# Fitting a Helical Minibinder to an ArsR Family Regulator

How does a small protein cover an oily surface with charges around its rim? That is the problem posed by this site on an ArsR family transcriptional regulator from Bacillota. Its helices present leucine, isoleucine and tryptophan alongside arginine, lysine and acidic side chains. Burying hydrocarbon is generally favorable, while burying a charge is costly unless it finds a partner.

The target sequence: MGMQDTLRAIADPTRREILNLLKHSRLSAGEICNHFSISDAAVSRHLSVLKDADLIRDEREGKFIYYELNASVLEEIILWISELKGEDDYDQTT

The starting minibinder, 66 residues long: SEEEEAEEAEEEAERLGLTEAEVDRMVRDILNNPKKKDKYKDMLKAILSLVLRILGGAALAAALAQ

Predicted complex (target, then binder):
């Protein structure tokens, strides 16, 4: 829901790698699991954390659930950090 | 290269101790006192680099130019 939950969700390296896999295309849960040696249950738990943080969304298509990256939430992180630093204010001439 | 920058961002995150607990503490500290952002500037830079890697702005732009 909030920025704290979103940032907490990306604090884990496994969850960051899941997001990295999704930057090119959506993937089913099975396809995601195939990239990791941890259990399917552990991957499912990571996906739930990412979905609860709105970093991914799921879509049922037939008997499969597909996950895709929610890029707008990642952009919100960038904006939040940029506003804290005020660095965007220095590039106003364009 | 972008791969070297991605590896450096992951290494820096590990060096800084990026964990769920540390992120929770950081966000809570900053929300309670925005001046504490200076305490966490290295962690914030690492997070920014990791997010930018996932968004793949330069790689996406190159793919769309094809």
């Amino acid at each position: 829901m909030g920025m704290q939950d979103t940032l907490r969700a990306i604090a884990d390296p496994t969850r960051r790698e899941i997001l990295n896999l999704l930057k090119h295309s959506r993937l089913s849960a099975g396809e995601i699991c195939n990239h990791f040696s941890i259990s399917d249950a552990a991957v499912s738990r990571h996906l739930s954390v990412l979905k609860d943080a709105d970093l991914i969304r799921d879509e049922r298509e037939g008997k499969f659930i597909y996950y895709e990256l929610n890029a707008s939430v990642l952009e919100e992180i960038i904006l939040w950090i940029s506003e804290l630093k005020g660095e965007d204010d220095y590039d106003q001439t364009t | 290269s972008e791969e070297e920058e991605a590896e450096e961002a992951e290494e820096e995150a590990e060096r800084l101790g990026l964990t769920e607990a540390e992120v929770d503490r950081m966000v809570r500290d900053i929300l309670n006192n925005p001046k504490k952002k200076d305490k966490y500037k290295d962690m914030l830079k690492a997070i920014l680099s990791l997010v930018l890697r996932i968004l793949g702005g330069a790689a996406l732009a190159a793919a769309l130019a094809q």

All structures and binding effects here are computed predictions, not laboratory measurements. Each mutant is made from the working design, the best so far, and compared with it. Residues belong to the binder unless marked as the target's.

## E10W+I30M+I54E

E10, in helix 1, forms a salt bridge with target R16. I30, in helix 2, rests on target W80 and L84, and I54, in helix 3, on target L19, L69 and L74. True or false: this mutant is predicted to bind less well than the starting design?

True, and by a wide margin. No reliable binding arrangement emerges. A carboxylate among leucines is a likely cause, though the other substitutions may contribute.

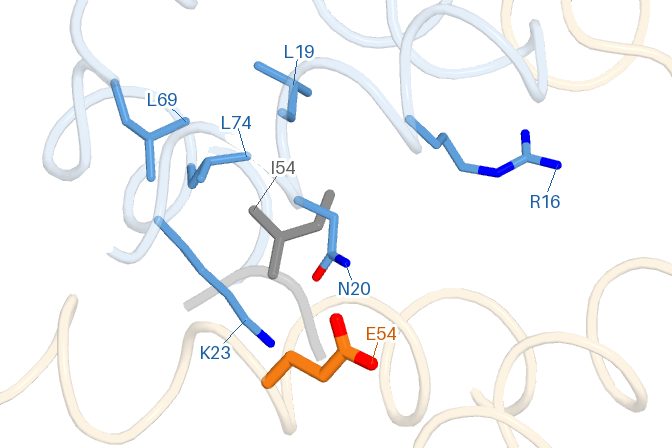
I54E laid onto the earlier pose near target L19, L69 and L74, with the old side chain gray, the new one orange and target residues blue. Here and below, any dashes link polar atoms that lie close in one sampled model; some don't hold up in repeat predictions, and the text doesn't count them.

## E20D+K45V

E20, in helix 2, lies against target R8 and pairs with target R15. K45, in helix 3, has no lasting contact. Can you tell me whether this mutant loses or gains affinity?

It loses a great deal of predicted affinity. D20 keeps the salt bridge but leaves target R8, V45 grazes target K85, and the backbone hydrogen bond between D24 and target Q4 disappears. Glutamate's length may matter as well as its charge.

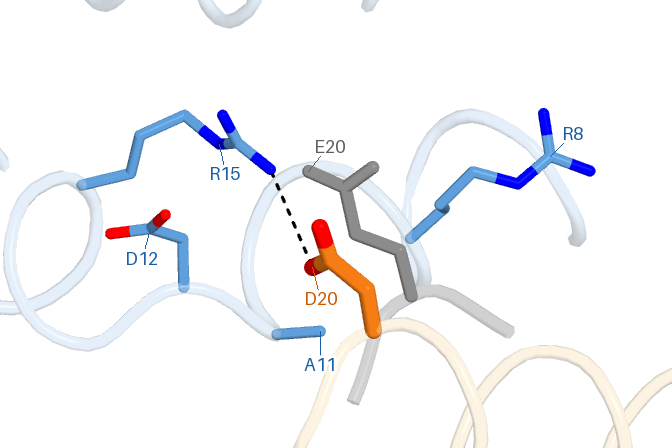
E20D with target R8, A11, D12 and R15.

## E10A+V51I+L55F

E10 pairs with target R16. In helix 3, V51 sits against target L74, I77 and I78, and L55 against target A71 and L74. Can this mutant out-bind the working design?

No, it is predicted to fall far short. A10 loses the salt bridge, I51 trades target I78 for target I10, and F55 spreads onto target residues including L69, N70 and V73. I54 loses target L74, so the added bulk may displace good packing nearby.

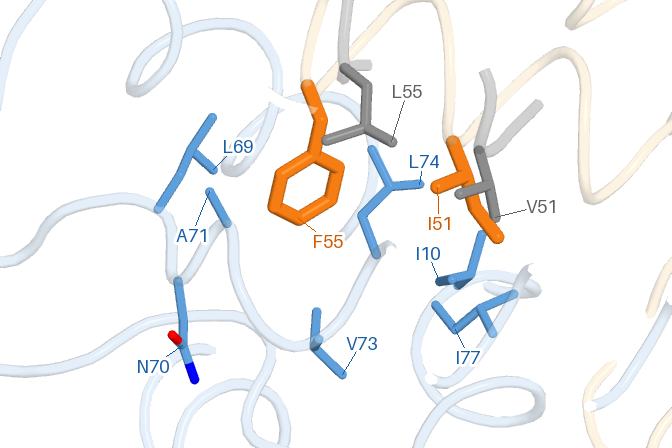
L55F and V51I with target I10, L69, A71, L74 and I77.

## R53V+A58Y

Both positions lie in helix 3. R53 makes a backbone hydrogen bond with target K23, while A58 has no regular partner. What do you suppose these substitutions do to recognition?

Predicted recognition improves, and this mutant becomes the working design. Y58 lies against target K23, L69 and A71, V53 only brushes that lysine, and E2 gains a salt bridge to it. The ring may cover useful surface, and removing a positive charge near a lysine may also help; the two effects cannot be separated here.

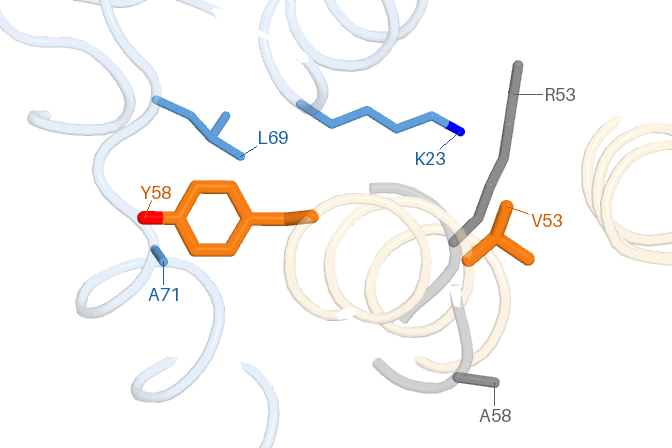
A58Y and R53V with target K23, L69 and A71, the old binder laid onto the new pose.

## A13S+R28H+Y58P

A13, in helix 1, grazes target R16, and R28, in helix 2, grazes target Q4. Y58 covers target K23, L69 and A71. Is there any binding penalty?

Yes, a large predicted one. S13 gains a hydrogen bond to target R16 and H28 stays marginal, but P58 holds on to nothing. Proline lacks the backbone NH that a helix uses, so it may distort helix 3 besides removing the aromatic ring.

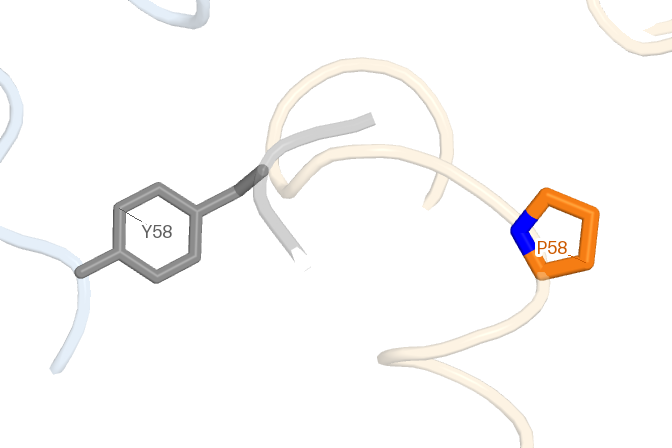
Y58P, with the old binder laid onto the new pose and no target residue near enough to draw.

## V51W+I54K

V51 meets target L74, I77 and I78, and I54 meets target L19, L69 and L74. True or false: with these substitutions, predicted binding weakens?

True, drastically, and the binder has no dependable placement. Tryptophan probably overfills the space that valine occupies, while lysine brings a charge to a nonpolar patch. Either could suffice.

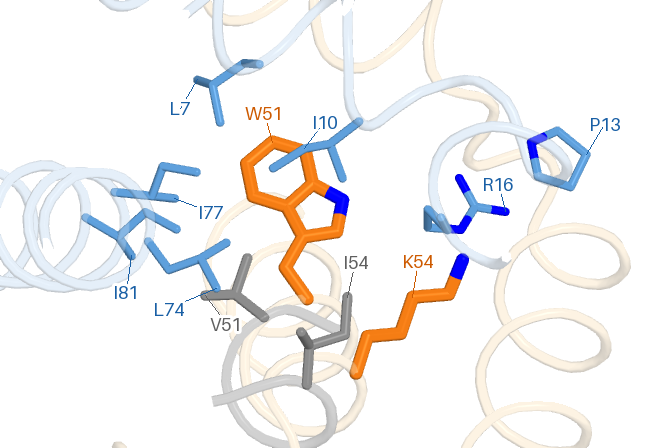
V51W and I54K laid onto the earlier pose, near target L7, I10, R16, L74 and I77.

## E10D+D24S+L55K

E10 pairs with target R16. D24, in helix 2, forms a salt bridge with target R8 and a backbone hydrogen bond with target Q4. L55 touches target A71, L74 and E75. Would you say affinity rises or falls?

Predicted affinity falls. D10 keeps its salt bridge and K55 makes one with target E75, but S24 offers target R8 only a hydrogen bond, and K37 parts from target D88. The new ion pair apparently cannot repay those losses.

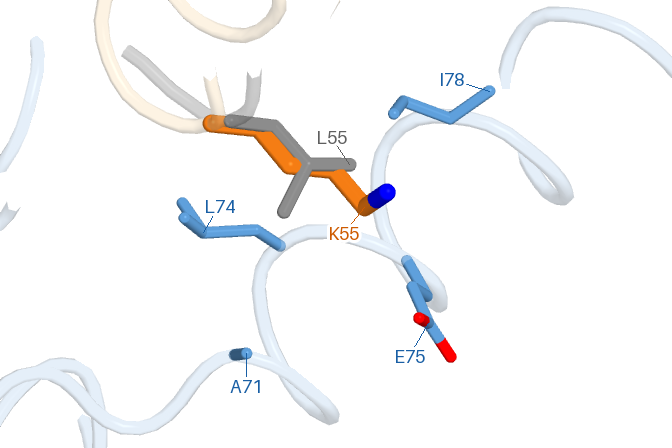
L55K with target A71, L74, E75 and I78.

## R28E+K37H

R28 skims target Q4. K37, early in helix 3, lies against target L84 and pairs with target D88. Can this mutant bind more tightly than the working design?

No, the prediction is roughly a tie, and neither substitution is kept. E28 remains peripheral, and H37 retains target L84 without the salt bridge. D38 also ceases to sit near target D88, so relief of repulsion may offset the lost attraction.

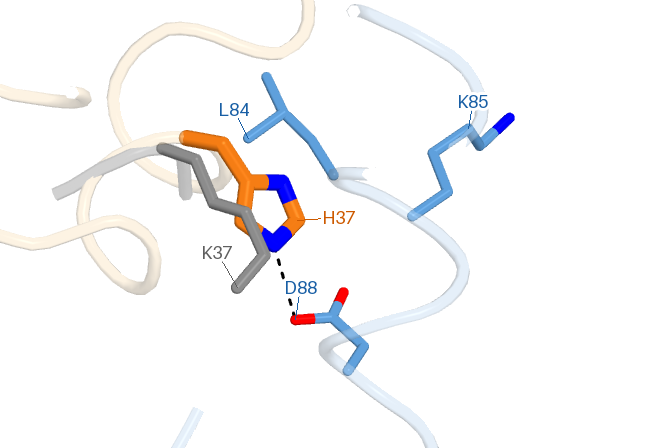
K37H with target L84, K85 and D88.

## E20R+L50M

E20 engages target R8 and R15, while L50, in helix 3, leans on target R16. How might this pair affect recognition?

Modelled recognition suffers badly. M50 still meets target R16, but R20 loses the salt bridge and sits close to target R8, and D24 loses its backbone hydrogen bond with target Q4. Repulsion between arginines is the likeliest explanation.

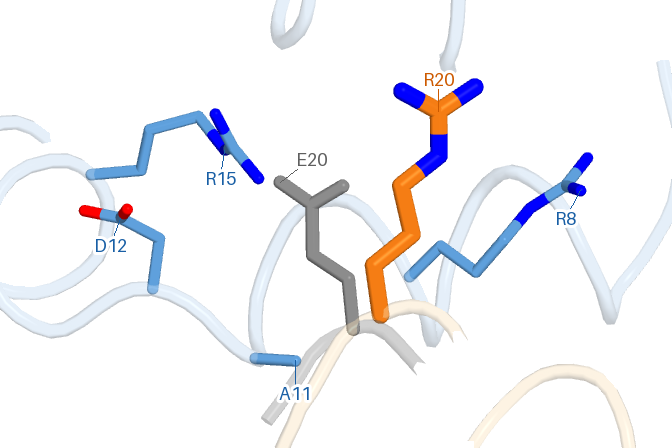
E20R with target R8, A11, D12 and R15.

## L52A+G57P+Y58A

Along helix 3, L52 touches target I78, G57 grazes target K23, and Y58 covers target K23, L69 and A71. Does binding pay a price?

Essentially none is predicted, and no bonus either, so the working design stays. None of the new residues keeps a contact, but L60 reaches target I78 and V53 gains a backbone hydrogen bond with target K23. This end of the helix may rearrange to compensate, which suggests that Y58 is dispensable in some settings.

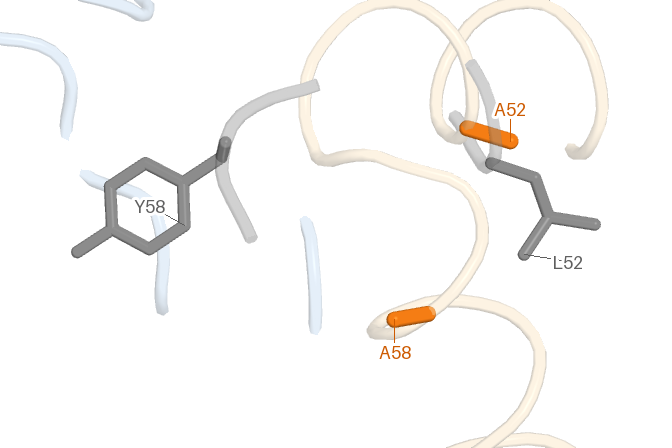
Y58A and L52A, with the old binder laid onto the new pose and no target residue near enough to draw.

## V23F+V51L

V23, in helix 2, fits against target L7 and A11, and V51 against target L74, I77 and I78. True or false: enlarging both costs predicted affinity?

True, and heavily. F23 adds target I10, but L51 loses target L74. Despite some new contacts nearby, L18 leaves target A11, E20 leaves target R8, and D24 loses its backbone hydrogen bond with target Q4. The larger side chains probably shift a closely fitted interface.

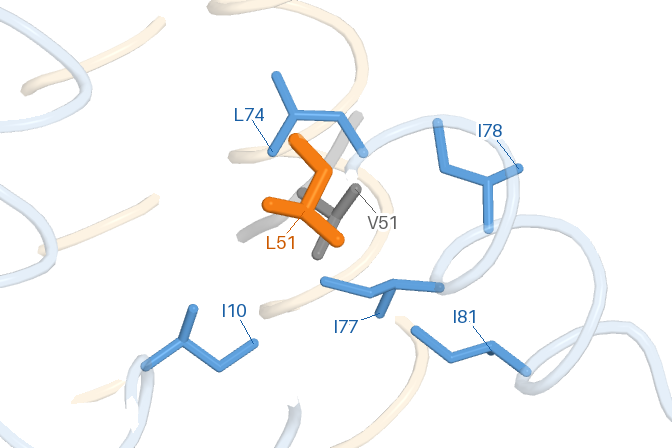
V51L with target I10, L74, I77, I78 and I81.

## P34V+G57Y

P34, at the start of helix 3, only skims target E87, and G57 does the same to target K23. Who can tell me whether affinity is gained or lost?

Much of the computed affinity is lost, and no trustworthy complex emerges. Such faint contacts do not explain this. Proline and glycine both have unusual backbone preferences, so the binder's own shape may be affected.

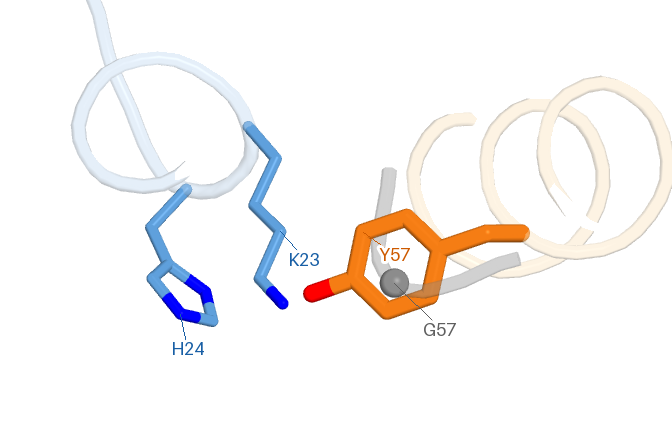
G57Y laid onto the earlier pose, near target K23 and H24.

## V23K+D24N+I47T

V23 contacts target L7 and A11, D24 holds target Q4 and R8, and I47, in helix 3, lightly meets target L7, I77 and I81. Could this mutant out-bind the working design?

No, it is predicted to trail far behind, with its placement uncertain. Plausibly, lysine and threonine make a nonpolar region too polar, while asparagine removes the charge that suits target R8.

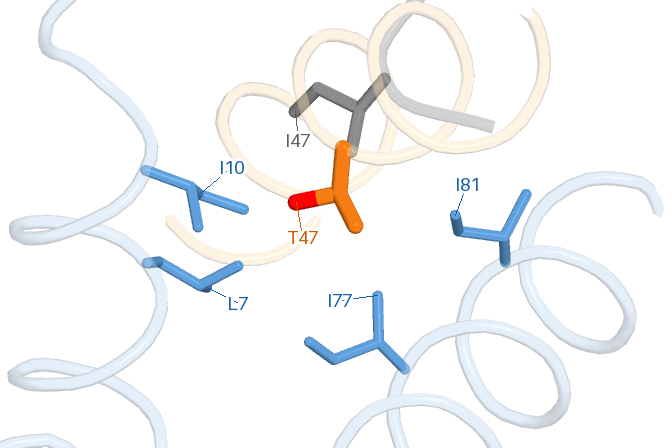
I47T with target L7, I10, I77 and I81.

## E20I+K37Y+Y58Q

E20 pairs with target R15 and K37 with target D88, while Y58 rests on target K23, L69 and A71. What becomes of recognition, I wonder?

It deteriorates sharply in the prediction, leaving no convincing bound arrangement. Earlier mutants tolerate replacing K37 or Y58, so suspicion falls on E20I, although these particular replacements could also be harmful.

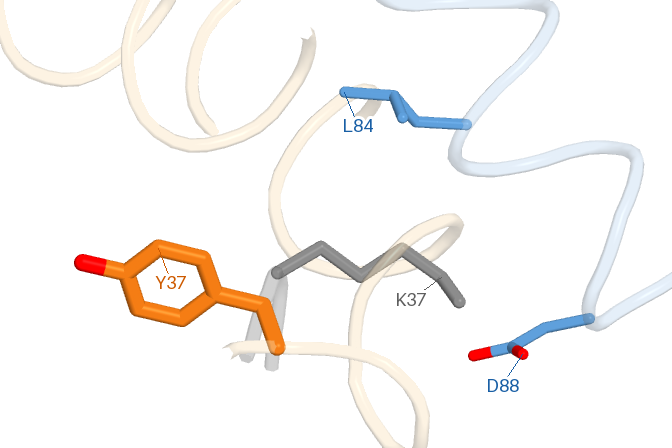
K37Y laid onto the earlier pose, near target L84 and D88.

## E2D+L50G

E2, in helix 1, forms a salt bridge with target K23, and L50 lies along target R16. Any penalty for shortening both?

Yes, a severe one is predicted. Neither new residue keeps a contact, and E10 loses its salt bridge with target R16. Leucine may help position that arginine, and glycine may also loosen the helix.

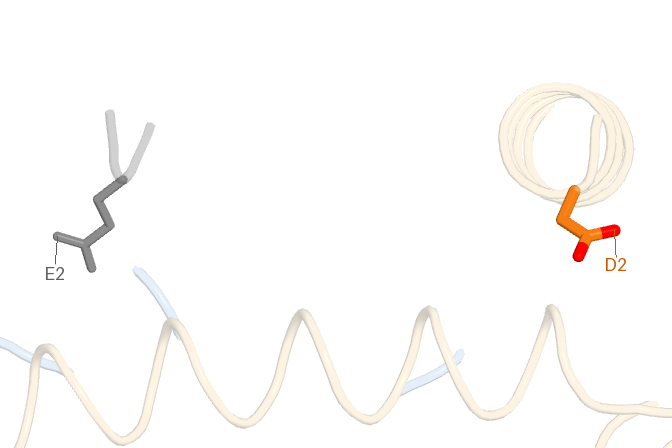
E2D, with the old binder laid onto the new pose and no target residue near enough to draw.

## A46V+L48F+A59R

In helix 3, A46 and A59 have no lasting target contacts, while L48 touches target I78 and I81. True or false: this mutant binds less well than the working design?

False; it is predicted to bind better, and becomes the working design. F48 meets the same isoleucines, R59 forms a salt bridge with target E75, and V46 still has no partner. A broader nonpolar face and an ion pair at the rim may both help, though neither is tested alone.

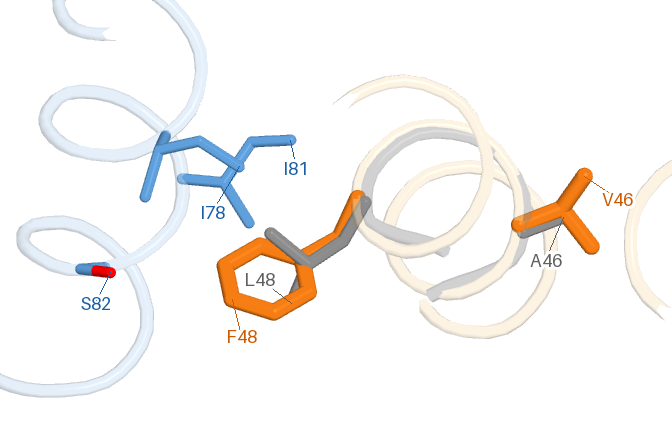
L48F and A46V with target I78, I81 and S82.

## E10A+F48S+L50S

E10 and L50 both engage target R16, and F48 covers target I78 and I81. Would you expect a gain or a loss of affinity?

The computed result is a large loss. A10 forms no salt bridge, the serines scarcely reach the former partners, and L44 leaves target L84. Small polar side chains probably leave too much hydrocarbon uncovered.

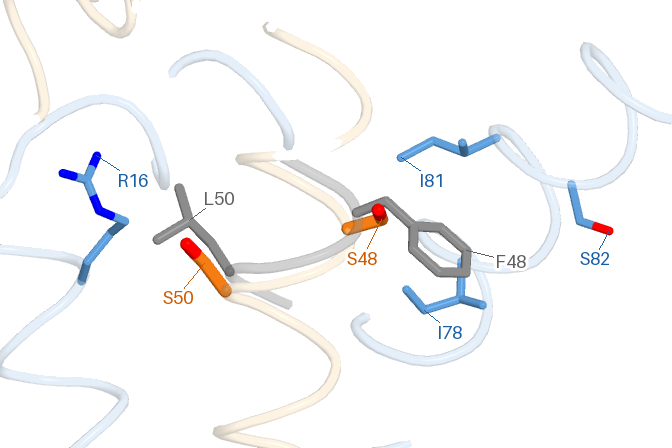
F48S and L50S with target R16, I78, I81 and S82.

## I30M+L50Y+L55Y

I30 rests on target W80 and L84, L50 on target R16, and L55 on target L74 and E75. Can this mutant beat the working design?

No, its predicted binding is far weaker. M30 keeps its partners, Y50 hydrogen-bonds to the backbone of target R16, and Y55 to target E75. Yet I54 moves off target L19, K37 loses its salt bridge with target D88, and D24 its backbone hydrogen bond with target Q4. Accommodating the rings may disturb the wider fit.

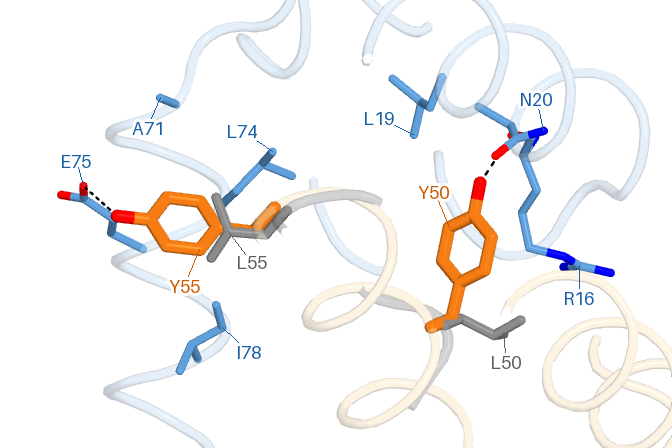
L55Y and L50Y with target R16, L19, L74, E75 and I78.

## R28L+L52P+L55A

R28 brushes target Q4, L52 touches target I78, and L55 meets target L74 and E75. How do you think recognition responds?

It is predicted to suffer greatly, and the binder cannot be placed reliably. Since an earlier mutant tolerates alanine at 52, a proline in the middle of helix 3 and the loss of L55's packing are the likelier causes.

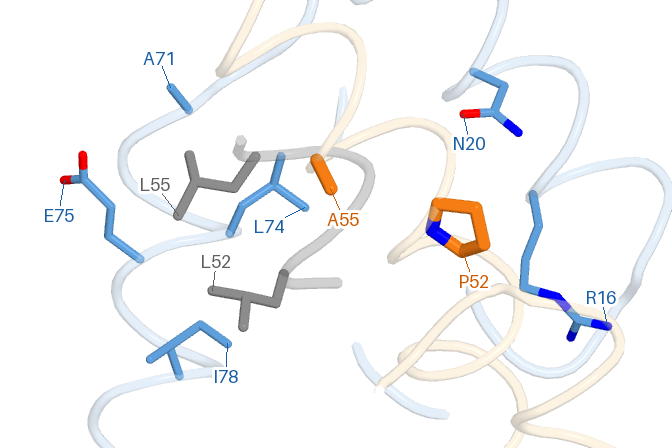
L55A and L52P laid onto the earlier pose, near target A71, L74, E75 and I78.

## R53V+A58Y+A46V+L48F+A59R

The best design overall carries these five substitutions. It is predicted to bind better than the starting design, with a confidently modelled interface.

Its sequence: SEEEEAEEAEEEAERLGLTEAEVDRMVRDILNNPKKKDKYKDMLKVIFSLVLVILGGYRLAAALAQ

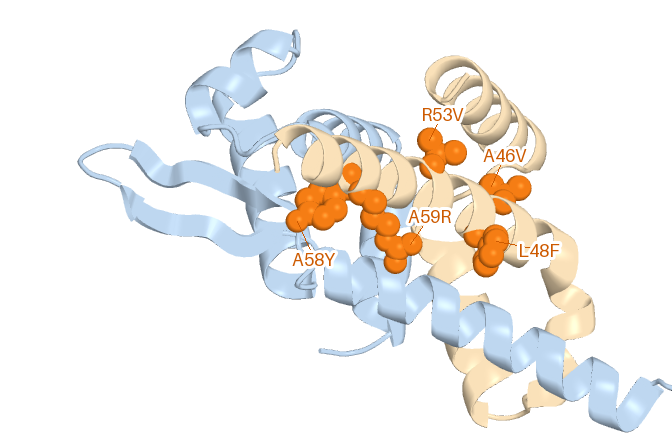
The whole final complex, with the target pale blue, the binder pale orange and side chains that differ from the start as orange spheres.

So what does this target want? Every mutant combines substitutions, so lessons about single positions are inferences.

The predictions favor a nonpolar center of closely matched size. V51, I54 and L55 cover target L19, L74, I77 and I78, while L44, I47 and F48 gather around target I81. From helix 2, V23, V27 and I30 cover target L7, A11, W80 and L84. Valine appears to suit 23 and 51, and medium aliphatic side chains suit 50, 54 and 55. Aromatic rings find room at 48 and 58, though the latter is not essential.

Around the rim, the predictions favor complementary charges with enough reach: E10 beside L50 at target R16, E20 at target R15, D24 at target R8, and R59 at target E75. The salt bridge from K37 to target D88 seems more negotiable.

They disfavor charge at 23 or 54, extra bulk at 23 or 51, replacing E20 or L50, and proline in the middle of helix 3. Above all, they disfavor new contacts that come at the expense of the surrounding fit.